# Editing a minibinder against pseudoazurin

The target was pseudoazurin from Alphaproteobacteria.

Target sequence: MLSKLIMASMATLLLGTLAQAENFDVKMLNKGAEGAMVFEPAFVSAAVGDTVTFLATDKGHNVEAIKDMLPAGVEVFKSDFGKDYVLTITTEGLYGVKCTPHFTMGMVALIQAGAPVNLDAVAAVTLKGKAKTRFEPLVAQVVQ

Starting binder sequence: MSEENVDRLLEIYAREYMRLFDEAEKRGLTGMDAIIDAMAKAKERTLDAYEEADDEEVEAFLELLQ

The two are predicted to dock like this:
């Protein structure tokens, strides 16, 4: 709850200065607050023009777009294992991501950049097991 | 097909994978090498440990791991 207010404040700051981009760090961890195999934070509120840097804090992780969970026109991506990856936010909407080998273990994250124009498509994706359990609370954080 | 059996396979797999991944790292494997080692062993351990799933459920489980 409190961390969401802090992230919203950072997003407001970006809206006040259109020439300034923000970067948001997301750690890729073997163990975190939600359990094994996590992105932290798992929910990121960003804006078009921002970057999200996935940090190889623990080795053995990557970041891959979840099928059908990108805004229209955004190319799918799948980063190399064990390396930092910088995602540039080019388009308004929701970006659902996973760690490739840890998807079934619930290693998922959601980025909201502005209006959630593709929310219906994201919500329609069928998820199983821990991916579903961990992703549903992230979707609930989306601001419409 | 029983979603309960597939969910049980995934639960066992996750637990075995984490243990085997830790063991691979202690042996000096890193990155992709540790992942490949742990995935292969966790798959085998899971199917050995949970024989109640039928062939269709095992195939569904394996497909989810791709």
């Amino acid at each position: 709850m409190l961390s969401k207010l802090i992230m919203a404040s950072m997003a407001t700051l970006l809206l006040g200065t259109l020439a300034q981009a923000e970067n948001f760090d997301v750690k890729m961890l073997n163990k975190g607050a939600e359990g094994a195999m996590v992105f932290e934070p798992a929910f990121v509120s960003a804006a078009v023009g921002d970057t999200v840097t996935f940090l190889a804090t623990d080795k053995g992780h990557n970041v891959e777009a979840i099928k059908d969970m990108l805004p229209a026109g955004v190319e799918v991506f799948k980063s190399d294992f064990g390396k930092d990856y910088v995602l540039t936010i080019t388009t308004e909407g929701l970006y659902g991501v996973k760690c490739t080998p840890h998807f079934t273990m619930g290693m998922v994250a959601l980025i909201q950049a502005g209006a959630p124009v593709n929310l219906d498509a994201v919500a329609a994706v069928t998820l199983k097991g821990k991916a579903k359990t961990r992703f549903e609370p992230l979707v609930a954080q989306v601001v419409q | 097909m029983s979603e309960e059996n597939v969910d049980r396979l995934l639960e066992i797999y996750a637990r075995e994978y984490m243990r085997l991944f830790d063991e691979a790292e202690k042996r000096g494997l890193t990155g992709m090498d540790a992942i490949i080692d742990a995935m292969a062993k966790a798959k085998e351990r899971t199917l050995d440990a949970y024989e109640e799933a039928d062939d269709e459920e095992v195939e569904a489980f394996l497909e989810l791991l791709q």

Every structure and binding outcome described here was computed, and none was measured.

## A to G at position 14, M to F at position 18

Under these helix 1 edits, the interface was predicted to become weaker than that of the starting design, the initial baseline. The binder's A14 had grazed target M105, and its M18 had rested against target A36 and M37. The mutant could not be placed reliably. Glycine may have loosened the helix, or the rigid ring may have fitted less well than flexible methionine.

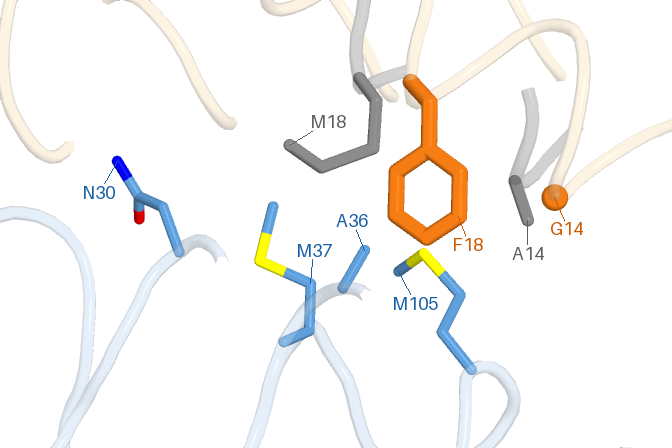
A to G at position 14 and M to F at position 18, old side chains gray and new orange, with target N30, A36, M37 and M105 in blue. Throughout, dashed lines are the polar contacts of just the one model drawn; the discussion ignores those that don't recur across predictions.

## M to F at position 18, M to L at position 32

With this pair, predicted binding suffered. The binder's M32, on helix 2, had lain against target F81, but the mutant's pose was too uncertain to show what leucine did there. Both mutants so far carried F18, which cast suspicion on the ring without isolating it.

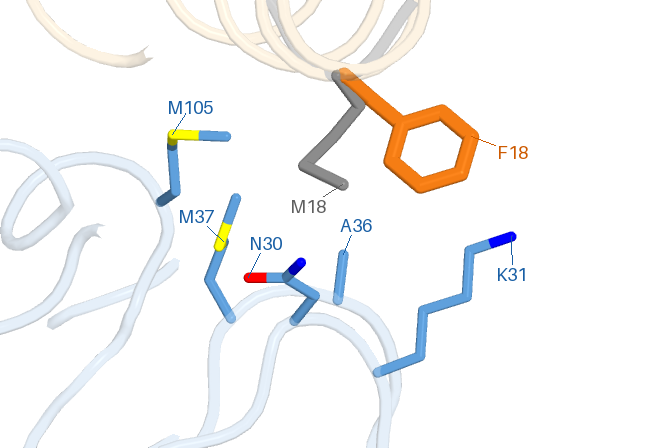
M to F at position 18, overlaid on the baseline pose near target N30, A36 and M37.

## I to R at position 35, L to D at position 65

Modelled binding after these edits was far worse than the baseline's, and no dependable pose emerged. The binder's I35, on helix 2, had nestled against target G60, F81 and P101, while its L65, on helix 3, met target T104. Both edits put charge where a hydrocarbon had packed, and shedding water from those charges was probably costly.

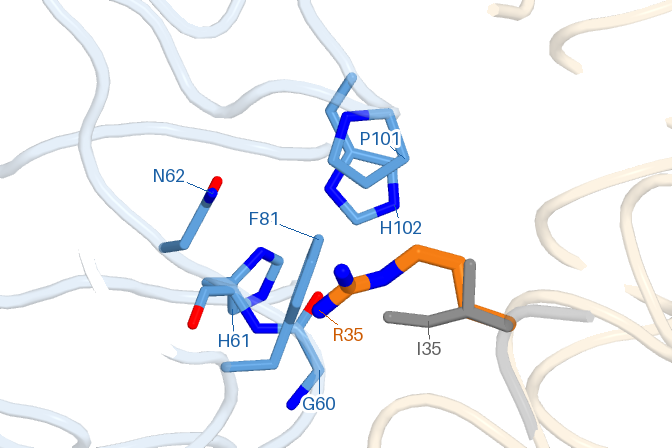
I to R at position 35, overlaid on the baseline pose near target G60, F81 and P101.

## M to E at position 18, M to L at position 32

Under these edits, the predicted interface became far stronger, and the mutant became the baseline. The binder's L32 kept the contact with target F81, but the pose shifted. Binder D7 gained a salt bridge to target K130, binder L10 moved from target T104 onto that lysine, and binder Y13 reached target M37. The salt bridge from binder E3 to target K128 disappeared, as did the hydrogen bond from binder Y17 to target H102.

E18 itself gave up methionine's packing and sat near target D58, a like charge, so its own contacts did not explain the gain. Since L32 had fared worse alongside F18, the choice at position 18 mattered, perhaps by favoring the new pose.

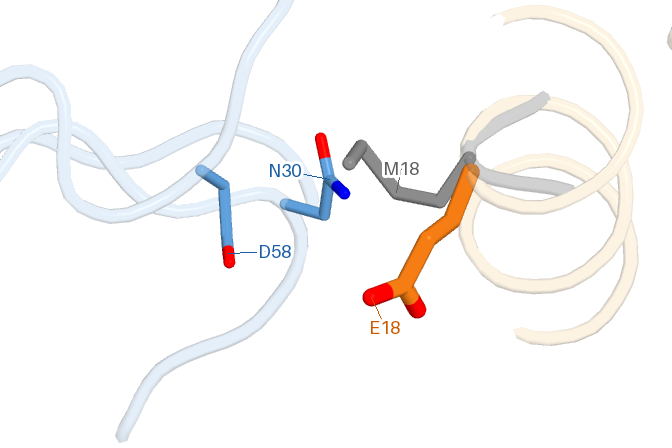
M to E at position 18 near target N30 and D58, with the old binder overlaid on the new pose.

## D to S at position 7, Y to G at position 13

With these shorter residues on helix 1, computed binding suffered badly, and the binder found no convincing placement. Serine could not reproduce the salt bridge from binder D7 to target K130, and glycine had nothing to replace the Y13 ring against target M37 and M105. Either loss could have been responsible.

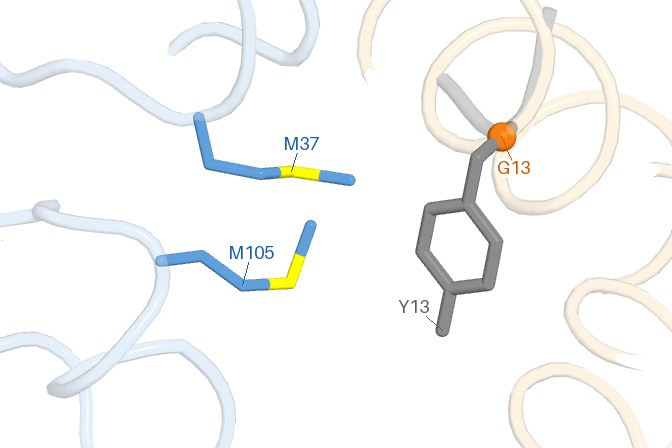
Y to G at position 13, overlaid on the baseline pose beside target M37 and M105.

## A to Y at position 14, Q to Y at position 66

Predicted binding with the added tyrosines was far worse than the baseline's. The binder's A14 had just brushed target N30, A36 and M37, and its terminal Q66 had skimmed target T104. Position 14 may have lacked room for a ring, although no trustworthy pose was available to confirm crowding.

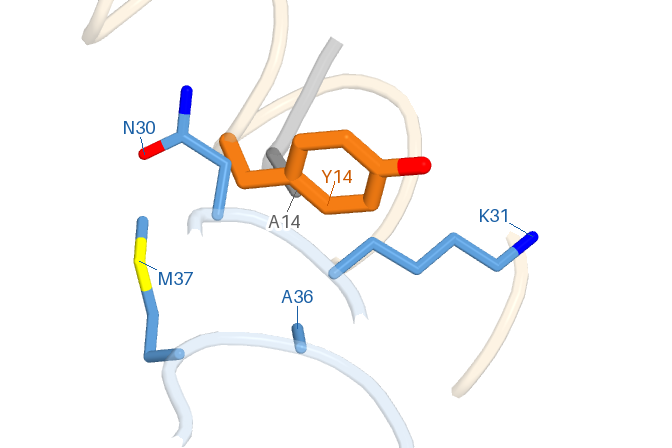
A to Y at position 14, with target N30, K31, A36 and M37.

## E to Y at position 25, L to H at position 64

Under these edits, the modelled interface became far weaker and its geometry uncertain. Binder E25, on helix 1, had formed a salt bridge with target K59. Binder L64, on helix 3, had packed against target G129 and K130 while its backbone hydrogen-bonded to target T104. Tyrosine removed the charge, and polar histidine was probably a poor substitute for leucine.

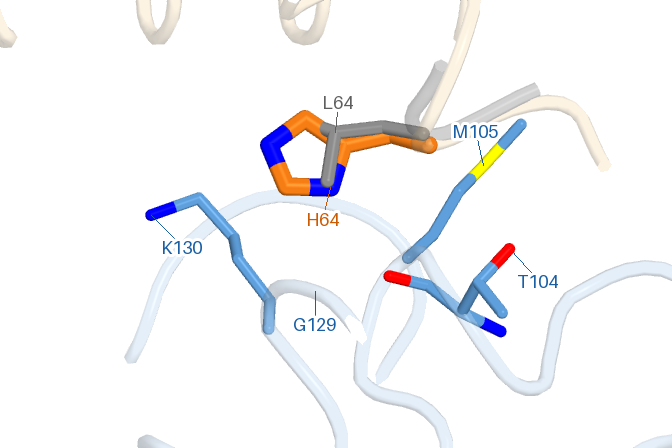
L to H at position 64, with target T104, M105, G129 and K130.

## I to D at position 35, E to H at position 63

Here predicted binding suffered heavily, leaving no reliable pose. The binder's E63, on helix 3, had only glanced off target T104. The likelier cause was therefore D35, which offered a carboxylate to the largely nonpolar patch of target G60, F81 and P101.

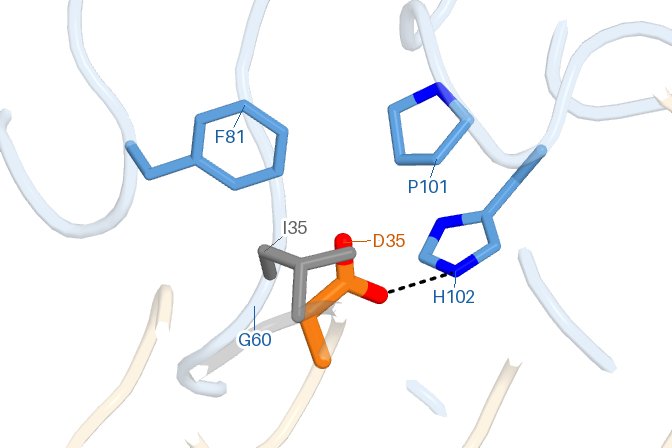
I to D at position 35, with target G60, F81, P101 and H102.

## E to V at position 11, L to N at position 64

Computed binding after these edits fell far below the baseline's. Binder V11, on helix 1, leaned on target K31 as glutamate had. Binder N64 kept the backbone hydrogen bond to target T104, packed against target M105, and hydrogen-bonded to the backbones of target M105 and K130. Those additions apparently did not repay the loss of leucine's packing against target G129 and K130, though V11 may also have contributed.

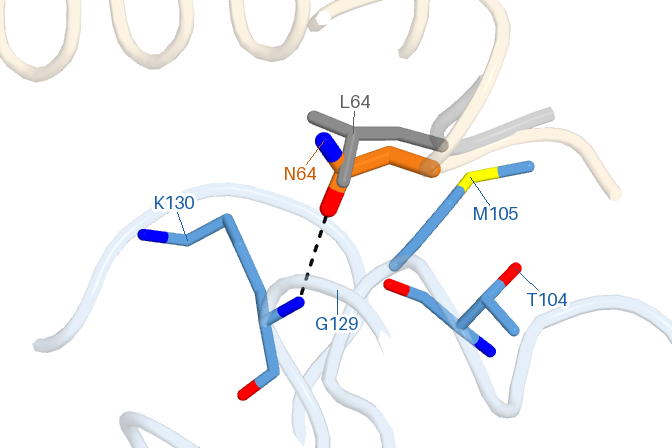
L to N at position 64, with target T104, M105, G129 and K130.

## E to N at position 25, I to L at position 35

Under this pair, the interface was expected to become far weaker. Binder N25 lost the salt bridge to target K59 and found no lasting contact instead. Binder L35 still met target F81 and P101 but no longer G60. Leucine branches farther from the backbone than isoleucine, so shape may have mattered along with hydrophobicity.

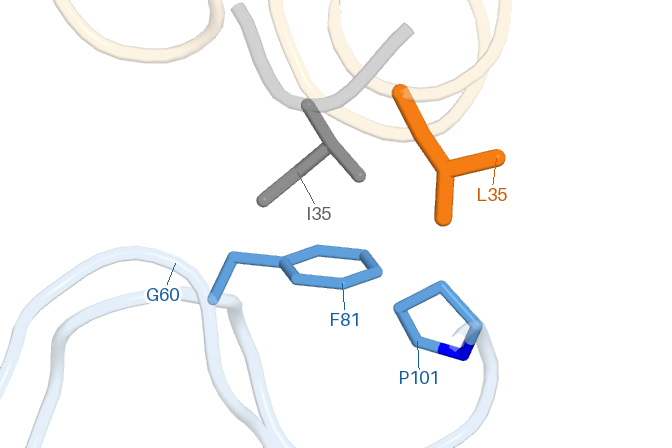
I to L at position 35, with target G60, F81 and P101.

## Y to T at position 17, I to A at position 35

With both side chains trimmed, modelled binding suffered severely, and the binder's position was unresolved. Its Y17, on helix 1, had lain against target M37, G60 and H102 and hydrogen-bonded to the G60 backbone. Binder I35 had covered the same glycine, so the edits probably stripped much of the packing around that loop.

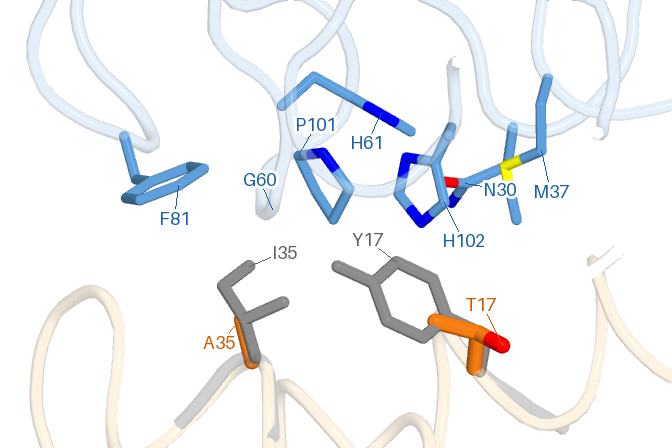
Y to T at position 17 and I to A at position 35, overlaid on the baseline pose near target M37, G60, F81 and H102.

## Y to R at position 13, L to I at position 64

Binding after these edits was predicted to be far poorer than the baseline's. Binder R13 held on to target M105 but lost M37. Binder I64 kept its backbone bond to target T104 and touched target M105 and K130, but lost G129. An aromatic face tends to suit methionines, and isoleucine's branching may have fitted less well than leucine's.

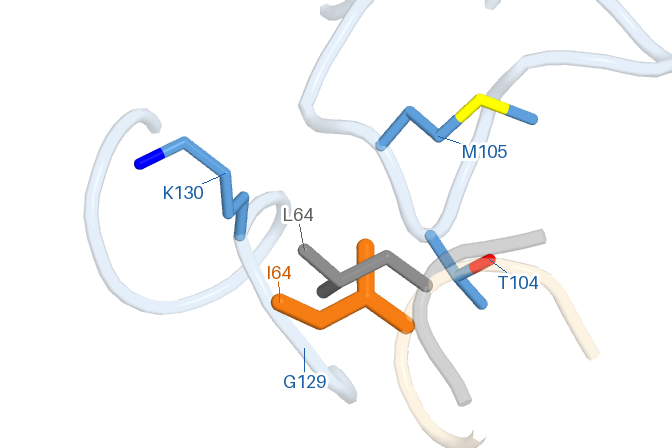
L to I at position 64, with target T104, M105, G129 and K130.

## I to V at position 35, E to D at position 63

Under these edits, the computed interface became far stronger, and both were carried into the baseline. Each shortened a side chain by one carbon. Binder V35 still sat against target G60, F81 and P101, and binder D63 still hardly reached target T104, so the contacts did not explain the gain. Valine may have fitted more snugly while preserving beta branching, but neither edit was tested alone.

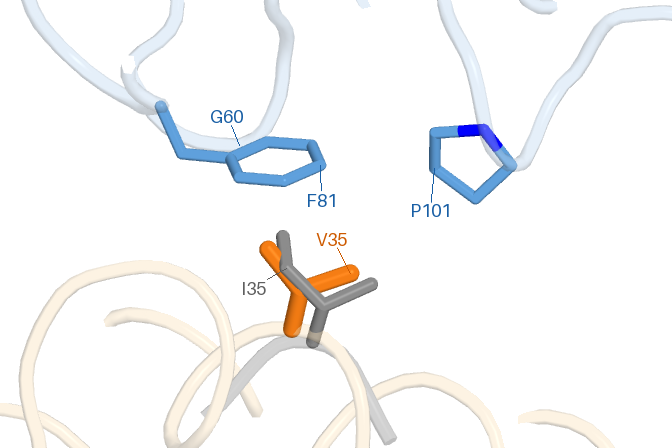
I to V at position 35, with target G60, F81 and P101.

## Y to D at position 13, V to Q at position 35

With these polar replacements, predicted binding suffered greatly, and no credible pose remained. The binder's Y13 had covered target M37 and M105, and its V35 had covered target G60, F81 and P101. Those surfaces presumably offered aspartate and glutamine little in exchange for their bound water.

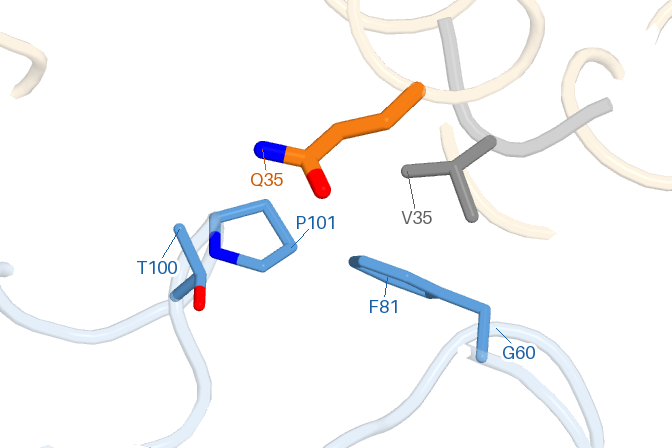
V to Q at position 35, with target G60, F81, T100 and P101.

## Y to T at position 17, V to L at position 35

Modelled binding after this pair was far worse than the baseline's. Binder T17 made no persistent contact, and binder L35 retained only target F81. Binder F21 also came off target G60, and binder L64 off target G129. New packing of binder A14 against target N30 and M37, and a hydrogen bond from binder E18 to N30, seemed unable to compensate for uncovering G60.

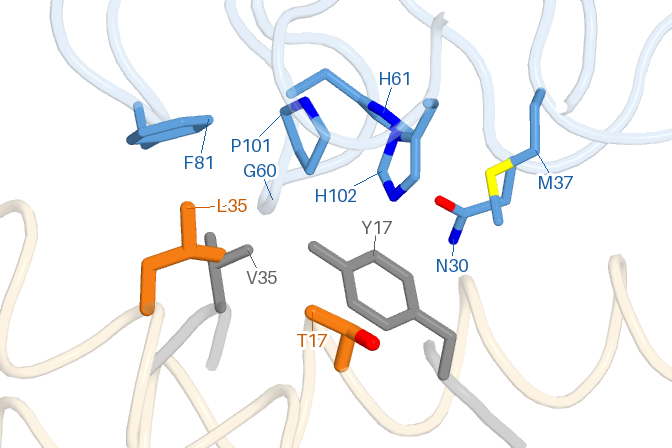
Y to T at position 17 and V to L at position 35, with target M37, G60, F81 and H102.

## L to Y at position 10, F to Q at position 21

Under these helix 1 edits, the predicted interface became far weaker. Binder Y10 kept leucine's contacts with target M105 and K130, added A36 and M37, and hydrogen-bonded to the A36 and M105 backbones. Binder Q21 stayed on target K59, where binder E25 gained packing, but lost target G60. That loss, or the cost of accommodating tyrosine, may have outweighed the additions.

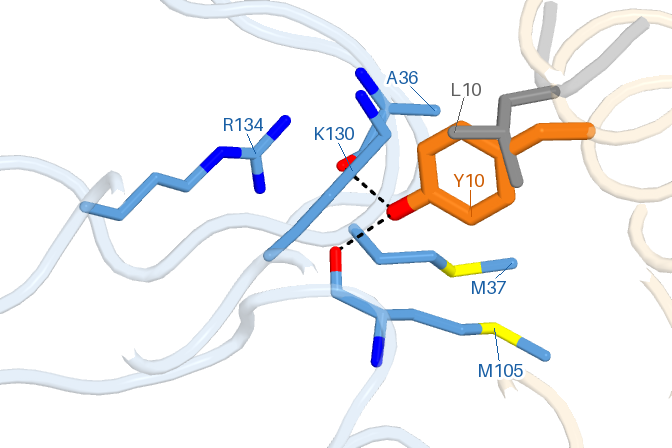
L to Y at position 10, with target A36, M37, M105 and K130.

## Y to Q at position 17, L to M at position 64

In this mutant, computed binding suffered sharply. Binder Q17 only skimmed target N30, M37 and H102, without tyrosine's bond to target G60. Binder M64 kept the backbone bond and packed against target T104, M105 and K130, but left G129. Binder E18 gained a hydrogen bond to target N30, which probably could not make up for the missing ring.

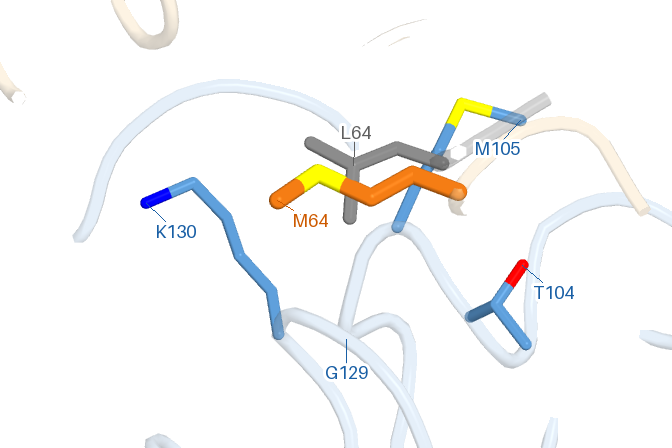
L to M at position 64, with target T104, M105, G129 and K130.

## F to L at position 21, V to A at position 35

Predicted binding after these edits was worse than the baseline's. Binder L21 kept only target K59 and binder A35 only target F81, although binder A14 gained packing against target N30. Both replacements were nonpolar yet lost target G60, again suggesting that covering this glycine required a particular shape.

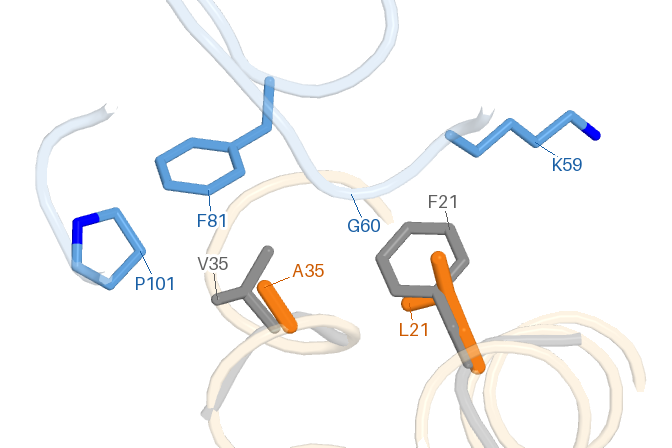
F to L at position 21 and V to A at position 35, with target K59, G60, F81 and P101.

## D to E at position 7, F to I at position 21

Under these edits, the modelled interface became stronger, and both were kept. Binder E7 preserved the salt bridge to target K130, and binder I21 held both target K59 and G60, as glutamine and leucine had not. Binder D22 gained a salt bridge to K59, and binder E25 now packed against it. Removing the ring may have let that lysine settle among the acids, though the longer reach of E7 could also have helped.

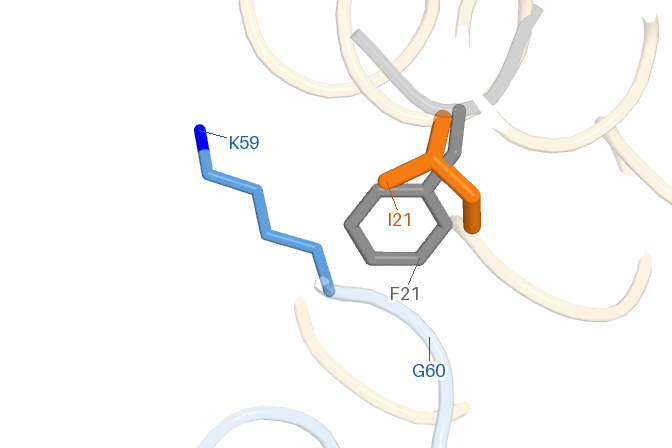
F to I at position 21, with target K59 and G60.

## The accumulated edits

That last mutant was the best overall, with a confidently modelled interface and predicted binding far better than the start's. Its new residues were E7, E18, I21, L32, V35 and D63.

Final binder sequence: MSEENVERLLEIYAREYERLIDEAEKRGLTGLDAVIDAMAKAKERTLDAYEEADDEEVEAFLDLLQ

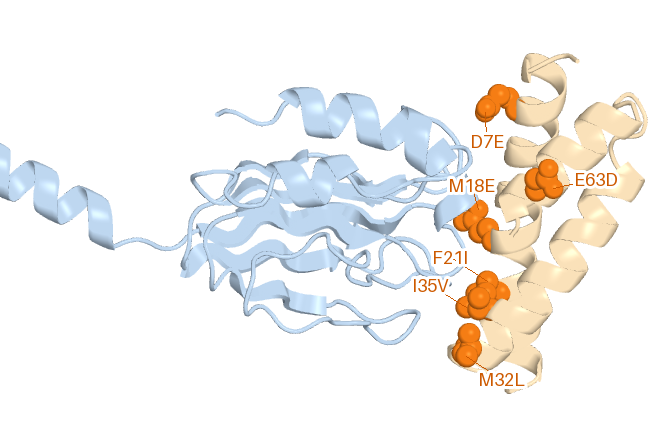
The final complex, with the target pale blue, the binder pale orange and the side chains changed from the start as orange spheres.

Because edits came in pairs, preferences at single positions remained inferences. The predictions favored close coverage of target G60 by the binder's Y17, with its ring and hydrogen bond, and by beta-branched I21 and V35. Beside them, binder L32 and V35 covered target F81, and binder M39 met target P101. They also favored an aromatic binder Y13 across target M37 and M105, and leucine at binder position 64 against target G129 and K130, its backbone bonded to target T104 and M105. Binder L10 and L65 added packing on target K130 and M105, respectively. Acids suited the target's lysines, with binder E7 at K130 and binder D22 and E25 at K59.

The predictions disfavored binders with charged or polar residues, leucine or alanine at position 35, no tyrosine at 13 or 17, rings at 14 or 18, no acid at 7 or 25, or any tested replacement of L64. Overall, they favored well-fitted nonpolar packing flanked by salt bridges over extra hydrogen bonds gained at that packing's expense.